# Nanobody designs against a tetratricopeptide repeat-containing protein

Target, a tetratricopeptide repeat-containing protein from Gammaproteobacteria: MDLQDFNGDGLYFDEPQSAALDRLLAAAAEQYAEGGAEPPLLAAQALAPDNLSVLVGLYRFYYYQHRYQDALHIALRVMAVVGPRLGLPADWRHIDQDALVMAAARGIGLLRFHLLALKGAGYLCLRLGRFEQGKAMLVKVVELDTDNRLGARLLLDVLAANNAEIVTFPIAATAETRP

Starting nanobody, numbered sequentially along the chain: QVQLVESGGGLVQAGGSLRLSCAASGRISGINYIGWFRQAQGKEREFVATIYLSTRYTYYTNSVKGRFTISRDDATNTVYLQMNSLKPEDTAIYYCAALQRVTYEDTDPPQIINYWGQGTQVTVSS

All structures and binding effects here were computed, not measured, and may be mistaken.

## CDR1 and CDR3 at the target's helices

N32->R in CDR1 ranked worse than the starting design. The asparagine had no stable contact. Arginine formed a salt bridge with target D70 but also sat near the positive target R67, which may have offset the benefit, and binder P109 came off target L76. The edit was dropped.

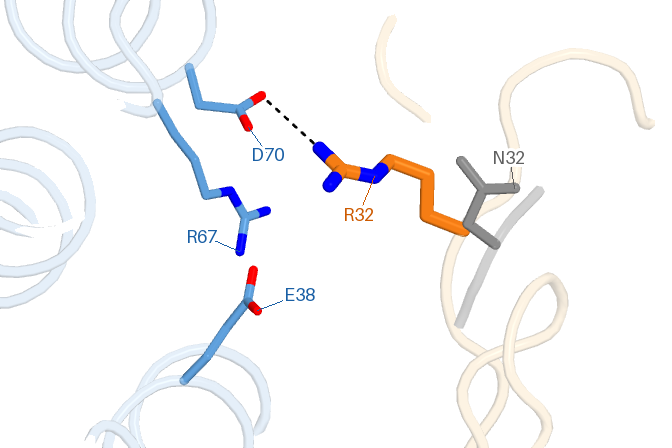
N32->R with target E38, R67 and D70, showing the old side chain in gray, the new in orange and target residues in blue. Throughout, dashed lines are the polar contacts of just the one model drawn; a bond that most other predictions lack is treated as absent in the text.

I112->T in CDR3 gave a predicted gain and became the working design. Isoleucine had only grazed target Q45 and R77, and threonine made no lasting contact. Any benefit was probably indirect: binder Y59 gained a hydrogen bond to target Q31, while binder E44 and L99 settled against target A19 and Q45, respectively.

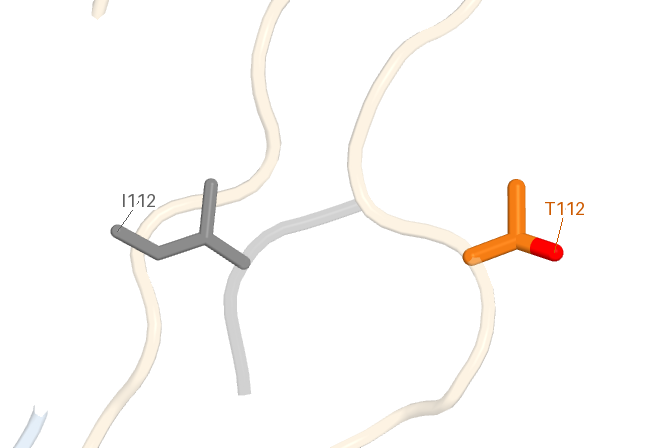
I112->T, with the old binder laid onto the new pose and no target residue close enough to draw.

With Y104->L, Q111->D and I113->S together in CDR3, computed binding went down, and none was kept. Y104 had lain against target L72, L76, R130 and Q133, with hydrogen bonds to H73 and Q133. The Q111 backbone had bonded to target R77, and I113 had rested on target Q45, P49 and R77. No replacement held a stable contact, though the loss could not be assigned to any one edit.

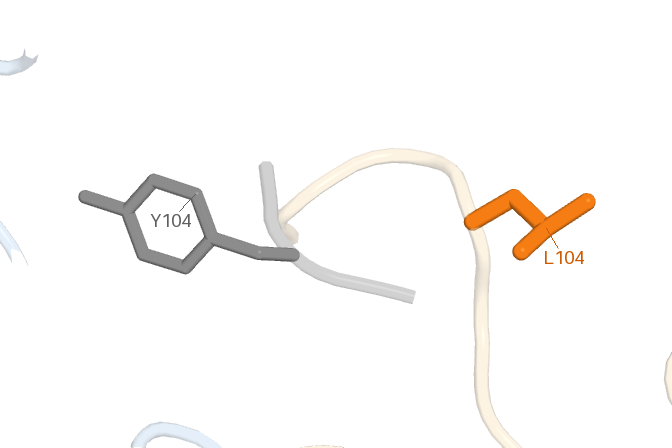
Y104->L, with the old binder laid onto the new pose and no target residue near enough to show.

The CDR3 combination L99->I, I113->F and N114->D ranked far lower and was discarded. L99 had touched target L42, Q45 and A46, I113 had sat nearby, and N114 had hydrogen-bonded to the target's A46 backbone. The variant could not be placed reliably. Altered shape or added charge may have disturbed this patch, but the edits were not separated.

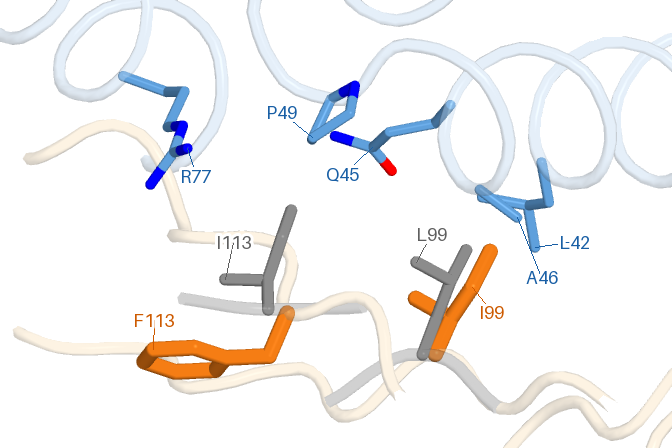
L99->I and I113->F, laid onto the earlier pose, with target L42, Q45, A46, P49 and R77.

The predicted effect of R101->W in CDR3 was positive, and it was carried forward. The arginine, paired with target D70 at the start, had no stable partner in the working design. Tryptophan nestled against target Y62, D70, H73 and I74 and hydrogen-bonded to Q45. A broad ring with a hydrogen-bond donor seemed to suit this partly polar site, even though binder E46 lost its salt bridge to target R23.

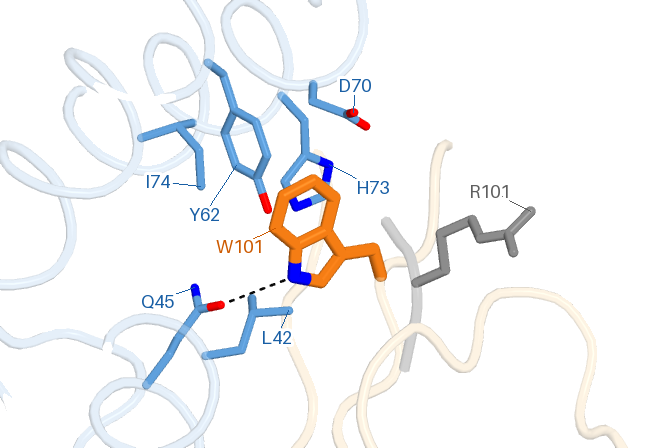
R101->W among target L42, Q45, Y62, D70, H73 and I74.

## CDR1 and CDR2 around target P39 and L42

Y33->D in CDR1 produced a large predicted loss and was dropped. Tyrosine had covered target L42, A43 and A46, and with aspartate no dependable pose emerged. A short, charged side chain was probably a poor match for this nonpolar stretch of helix.

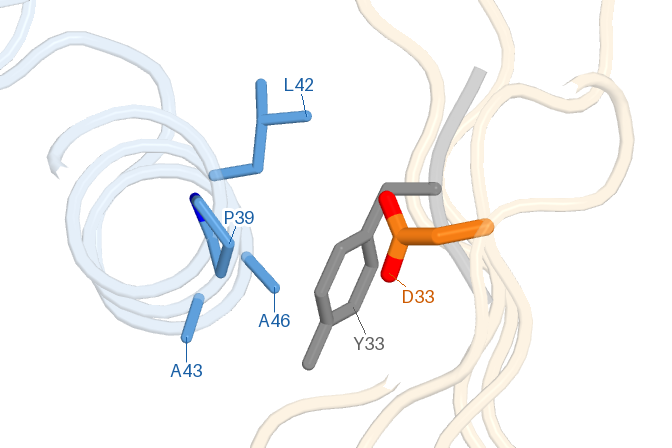
Y33->D beside target P39, L42, A43 and A46.

Combining Y33->D with Y57->S in CDR2 and T103->I in CDR3 also ranked far worse than the working design, which stayed unchanged. Y57 had leaned on target P39, while T103 had only brushed target H73. The pose was again uncertain. Since Y33->D alone had done the same, this design said little about the other edits.

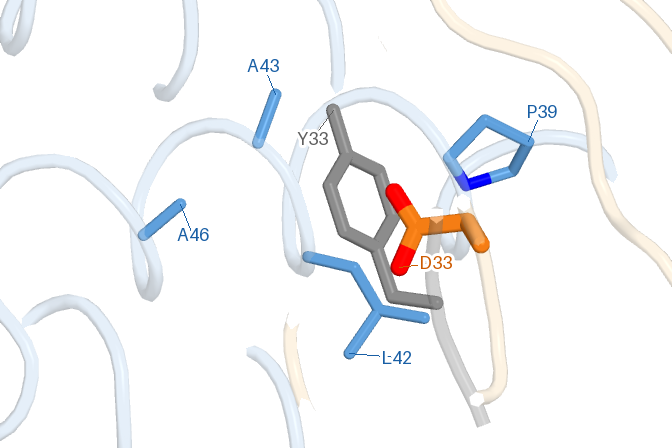
Y33->D, from the combined design, with target P39, L42, A43 and A46.

Computed binding went up with N32->R, Y52->L and N114->T, and all three entered the working design. R32 again paired with target D70 near R67. In CDR2, L52 gave up tyrosine's hydrogen bonds to target E38 and R67 and its contact with L42, lying instead against E38 and P39. T114 kept the hydrogen bond to the target's A46 backbone but no longer reached P49. No single edit could be credited, though the earlier loss with N32->R alone suggested that its effect depended on the surrounding residues.

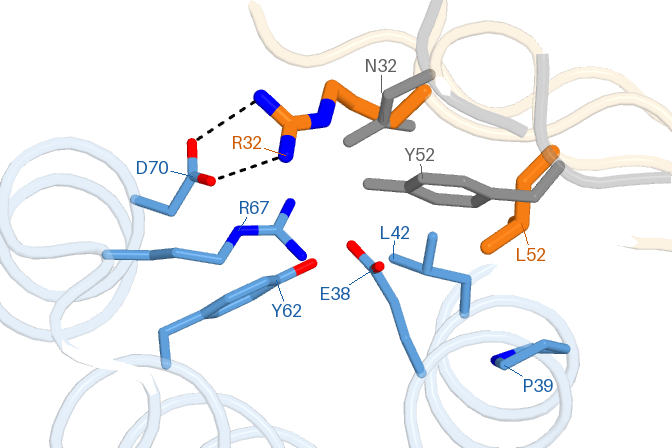
Y52->L and N32->R with target E38, P39, L42, Y62, R67 and D70.

## Loop contacts from target P39 to H73

W101->Y left the ranking about the same, so tryptophan stayed. Tyrosine preserved the hydrogen bond to target Q45 and the packing with H73 and I74, but lost Y62 and D70. Either aromatic donor appeared to serve here.

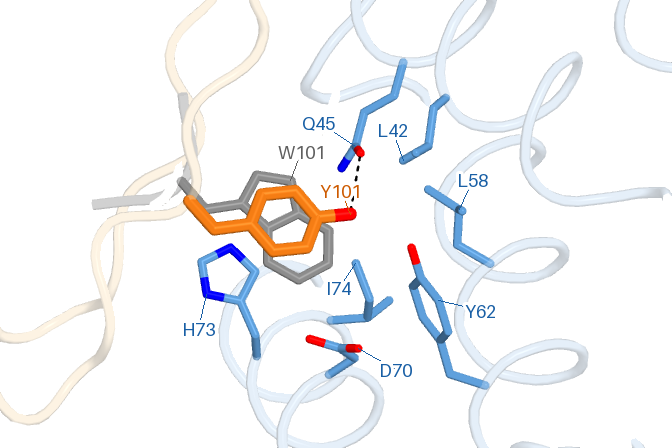
W101->Y with target Q45, Y62, D70, H73 and I74.

V102->A in CDR3 made no clear predicted difference and was not adopted. Both residues merely skimmed target H73, so trimming the side chain probably removed little of use.

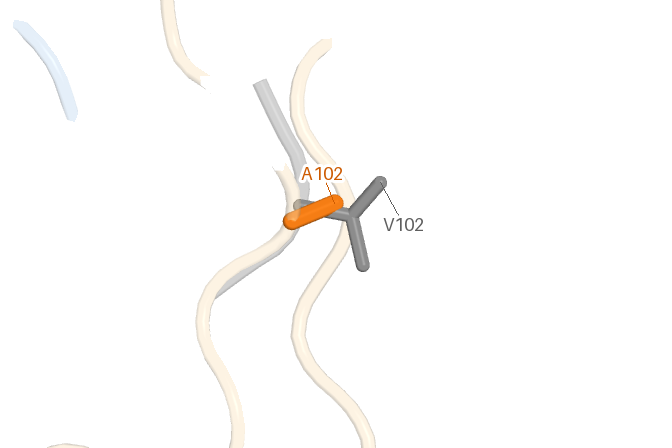
V102->A, with no target residue close enough to draw.

The design with Y57->L ranked about level, and tyrosine was retained. Leucine rested on target P39 just as the ring had, suggesting that nonpolar contact was enough at this CDR2 position.

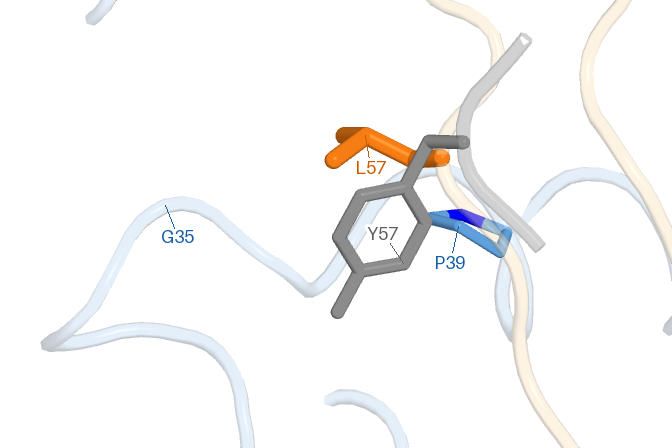
Y57->L next to target G35 and P39.

For R32->F the predicted effect was negative, so arginine remained. Phenylalanine reached target L42 but gave up the salt bridge with D70, and binder W101 lost its hydrogen bond to target Q45. In this background, those polar contacts seemed to be worth more than relief from the like charge of target R67.

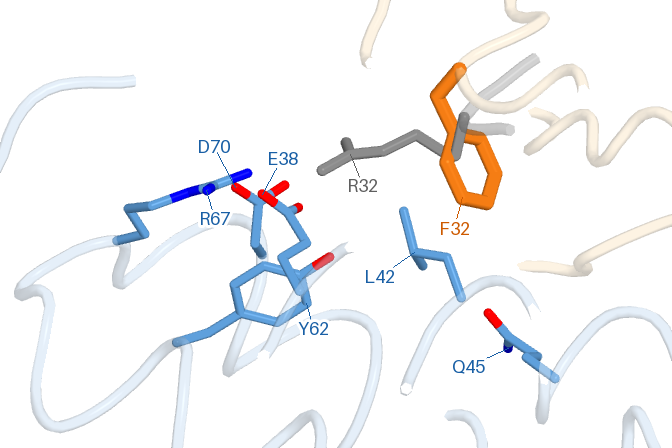
R32->F with target E38, L42, Q45, Y62, R67 and D70.

## The base of CDR3 and the CDR2 flank

Computed binding fell sharply with T114->F, which was set aside. Threonine had sat against target A46 and hydrogen-bonded to its backbone. Phenylalanine touched target P49 instead, and binder L99 also came off A46. A compact polar residue apparently fitted this spot better than a bulky ring.

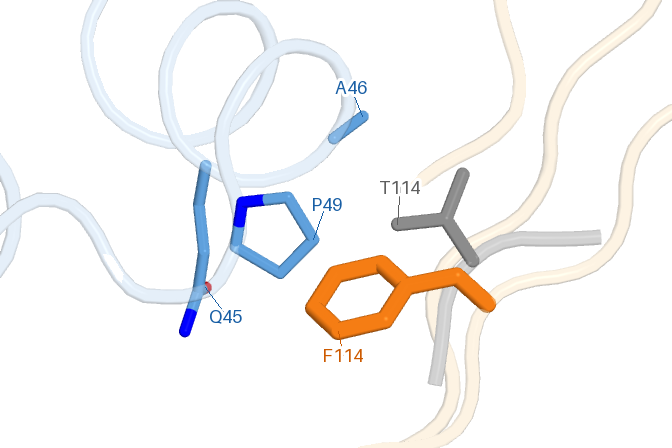
T114->F beside target Q45, A46 and P49.

L99->F ranked far lower, and leucine stayed. The ring touched the same target residues, Q45 and A46, but binder T112 left Q45 and framework E44 lost target A19 and its salt bridge with R23. The added bulk may have shifted the nanobody, although the local contacts did not explain so large a drop.

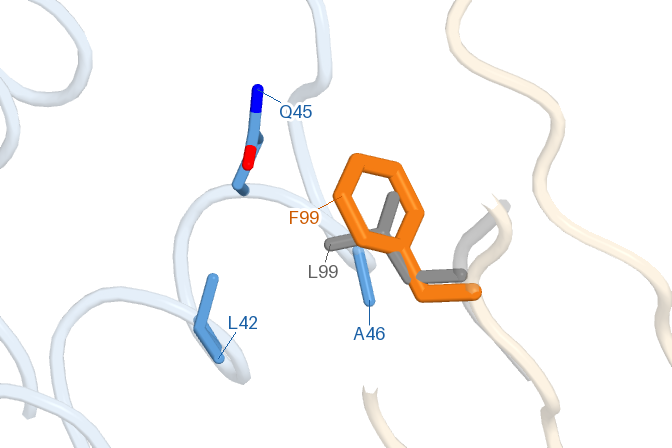
L99->F against target L42, Q45 and A46.

The predicted effect of L52->T was roughly neutral, and it was not kept. Threonine held on to target P39 but not E38. Binder E44 came away from target A19 and A20, while new packing elsewhere, including binder L99 on target L42, may have compensated.

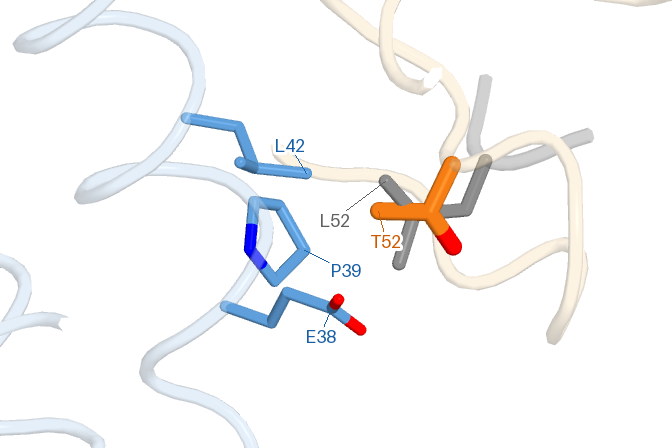
L52->T with target E38, P39 and L42.

Y59->F in CDR2 ranked about the same, leaving tyrosine in place. Phenylalanine still covered target P39 and P40 and also reached A27 and Q31. The hydroxyl appeared dispensable, and the extra contacts brought no evident benefit.

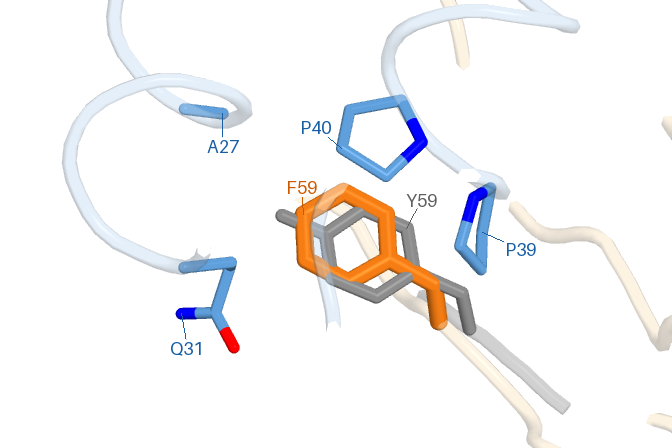
Y59->F among target A27, Q31, P39 and P40.

With L99->G, computed binding barely moved, and the edit was not adopted. Glycine lost the packing with target Q45 and A46, and binder Y33 and T114 lost contacts with A46. Meanwhile, binder F37 picked up target A46 and binder W101 reached target L42. Position 99 thus seemed to tolerate an empty space better than extra bulk.

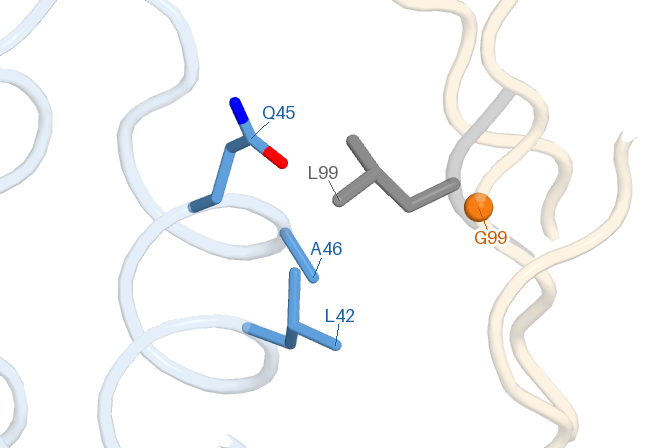
L99->G near target L42, Q45 and A46.

## What the target wants

The best design carried N32->R, Y52->L, R101->W, I112->T and N114->T. It ranked far higher than the start, with a confidently predicted interface.

Its sequence: QVQLVESGGGLVQAGGSLRLSCAASGRISGIRYIGWFRQAQGKEREFVATILLSTRYTYYTNSVKGRFTISRDDATNTVYLQMNSLKPEDTAIYYCAALQWVTYEDTDPPQTITYWGQGTQVTVSS

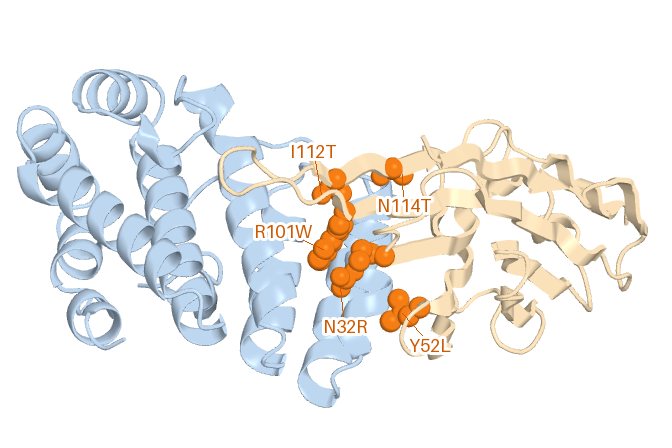
The final complex, with the target in pale blue, the binder in pale orange and side chains that differ from the start as orange spheres.

The predictions favored nonpolar cover for the target helix running from P39 to L47. Binder Y33 lay over L42, A43 and A46, flanked by framework F37, F47 and W116, which were never edited. Around target P39, CDR2 was permissive, accepting leucine or threonine at 52, tyrosine or leucine at 57, and tyrosine or phenylalanine at 59.

At binder position 101, they favored an aromatic side chain able to hydrogen-bond to target Q45 while packing against H73 and I74. At 114, a small polar residue that bonded to the target's A46 backbone fitted well. Threonine ranked above isoleucine at 112. Arginine at 32, paired with target D70, beat phenylalanine in the final background but was a predicted loss when added alone to the start.

The predictions argued most strongly against aspartate at binder position 33 and phenylalanine at 99 or 114. They also disfavored stripping the CDR3 contacts at 104, 111 and 113 together.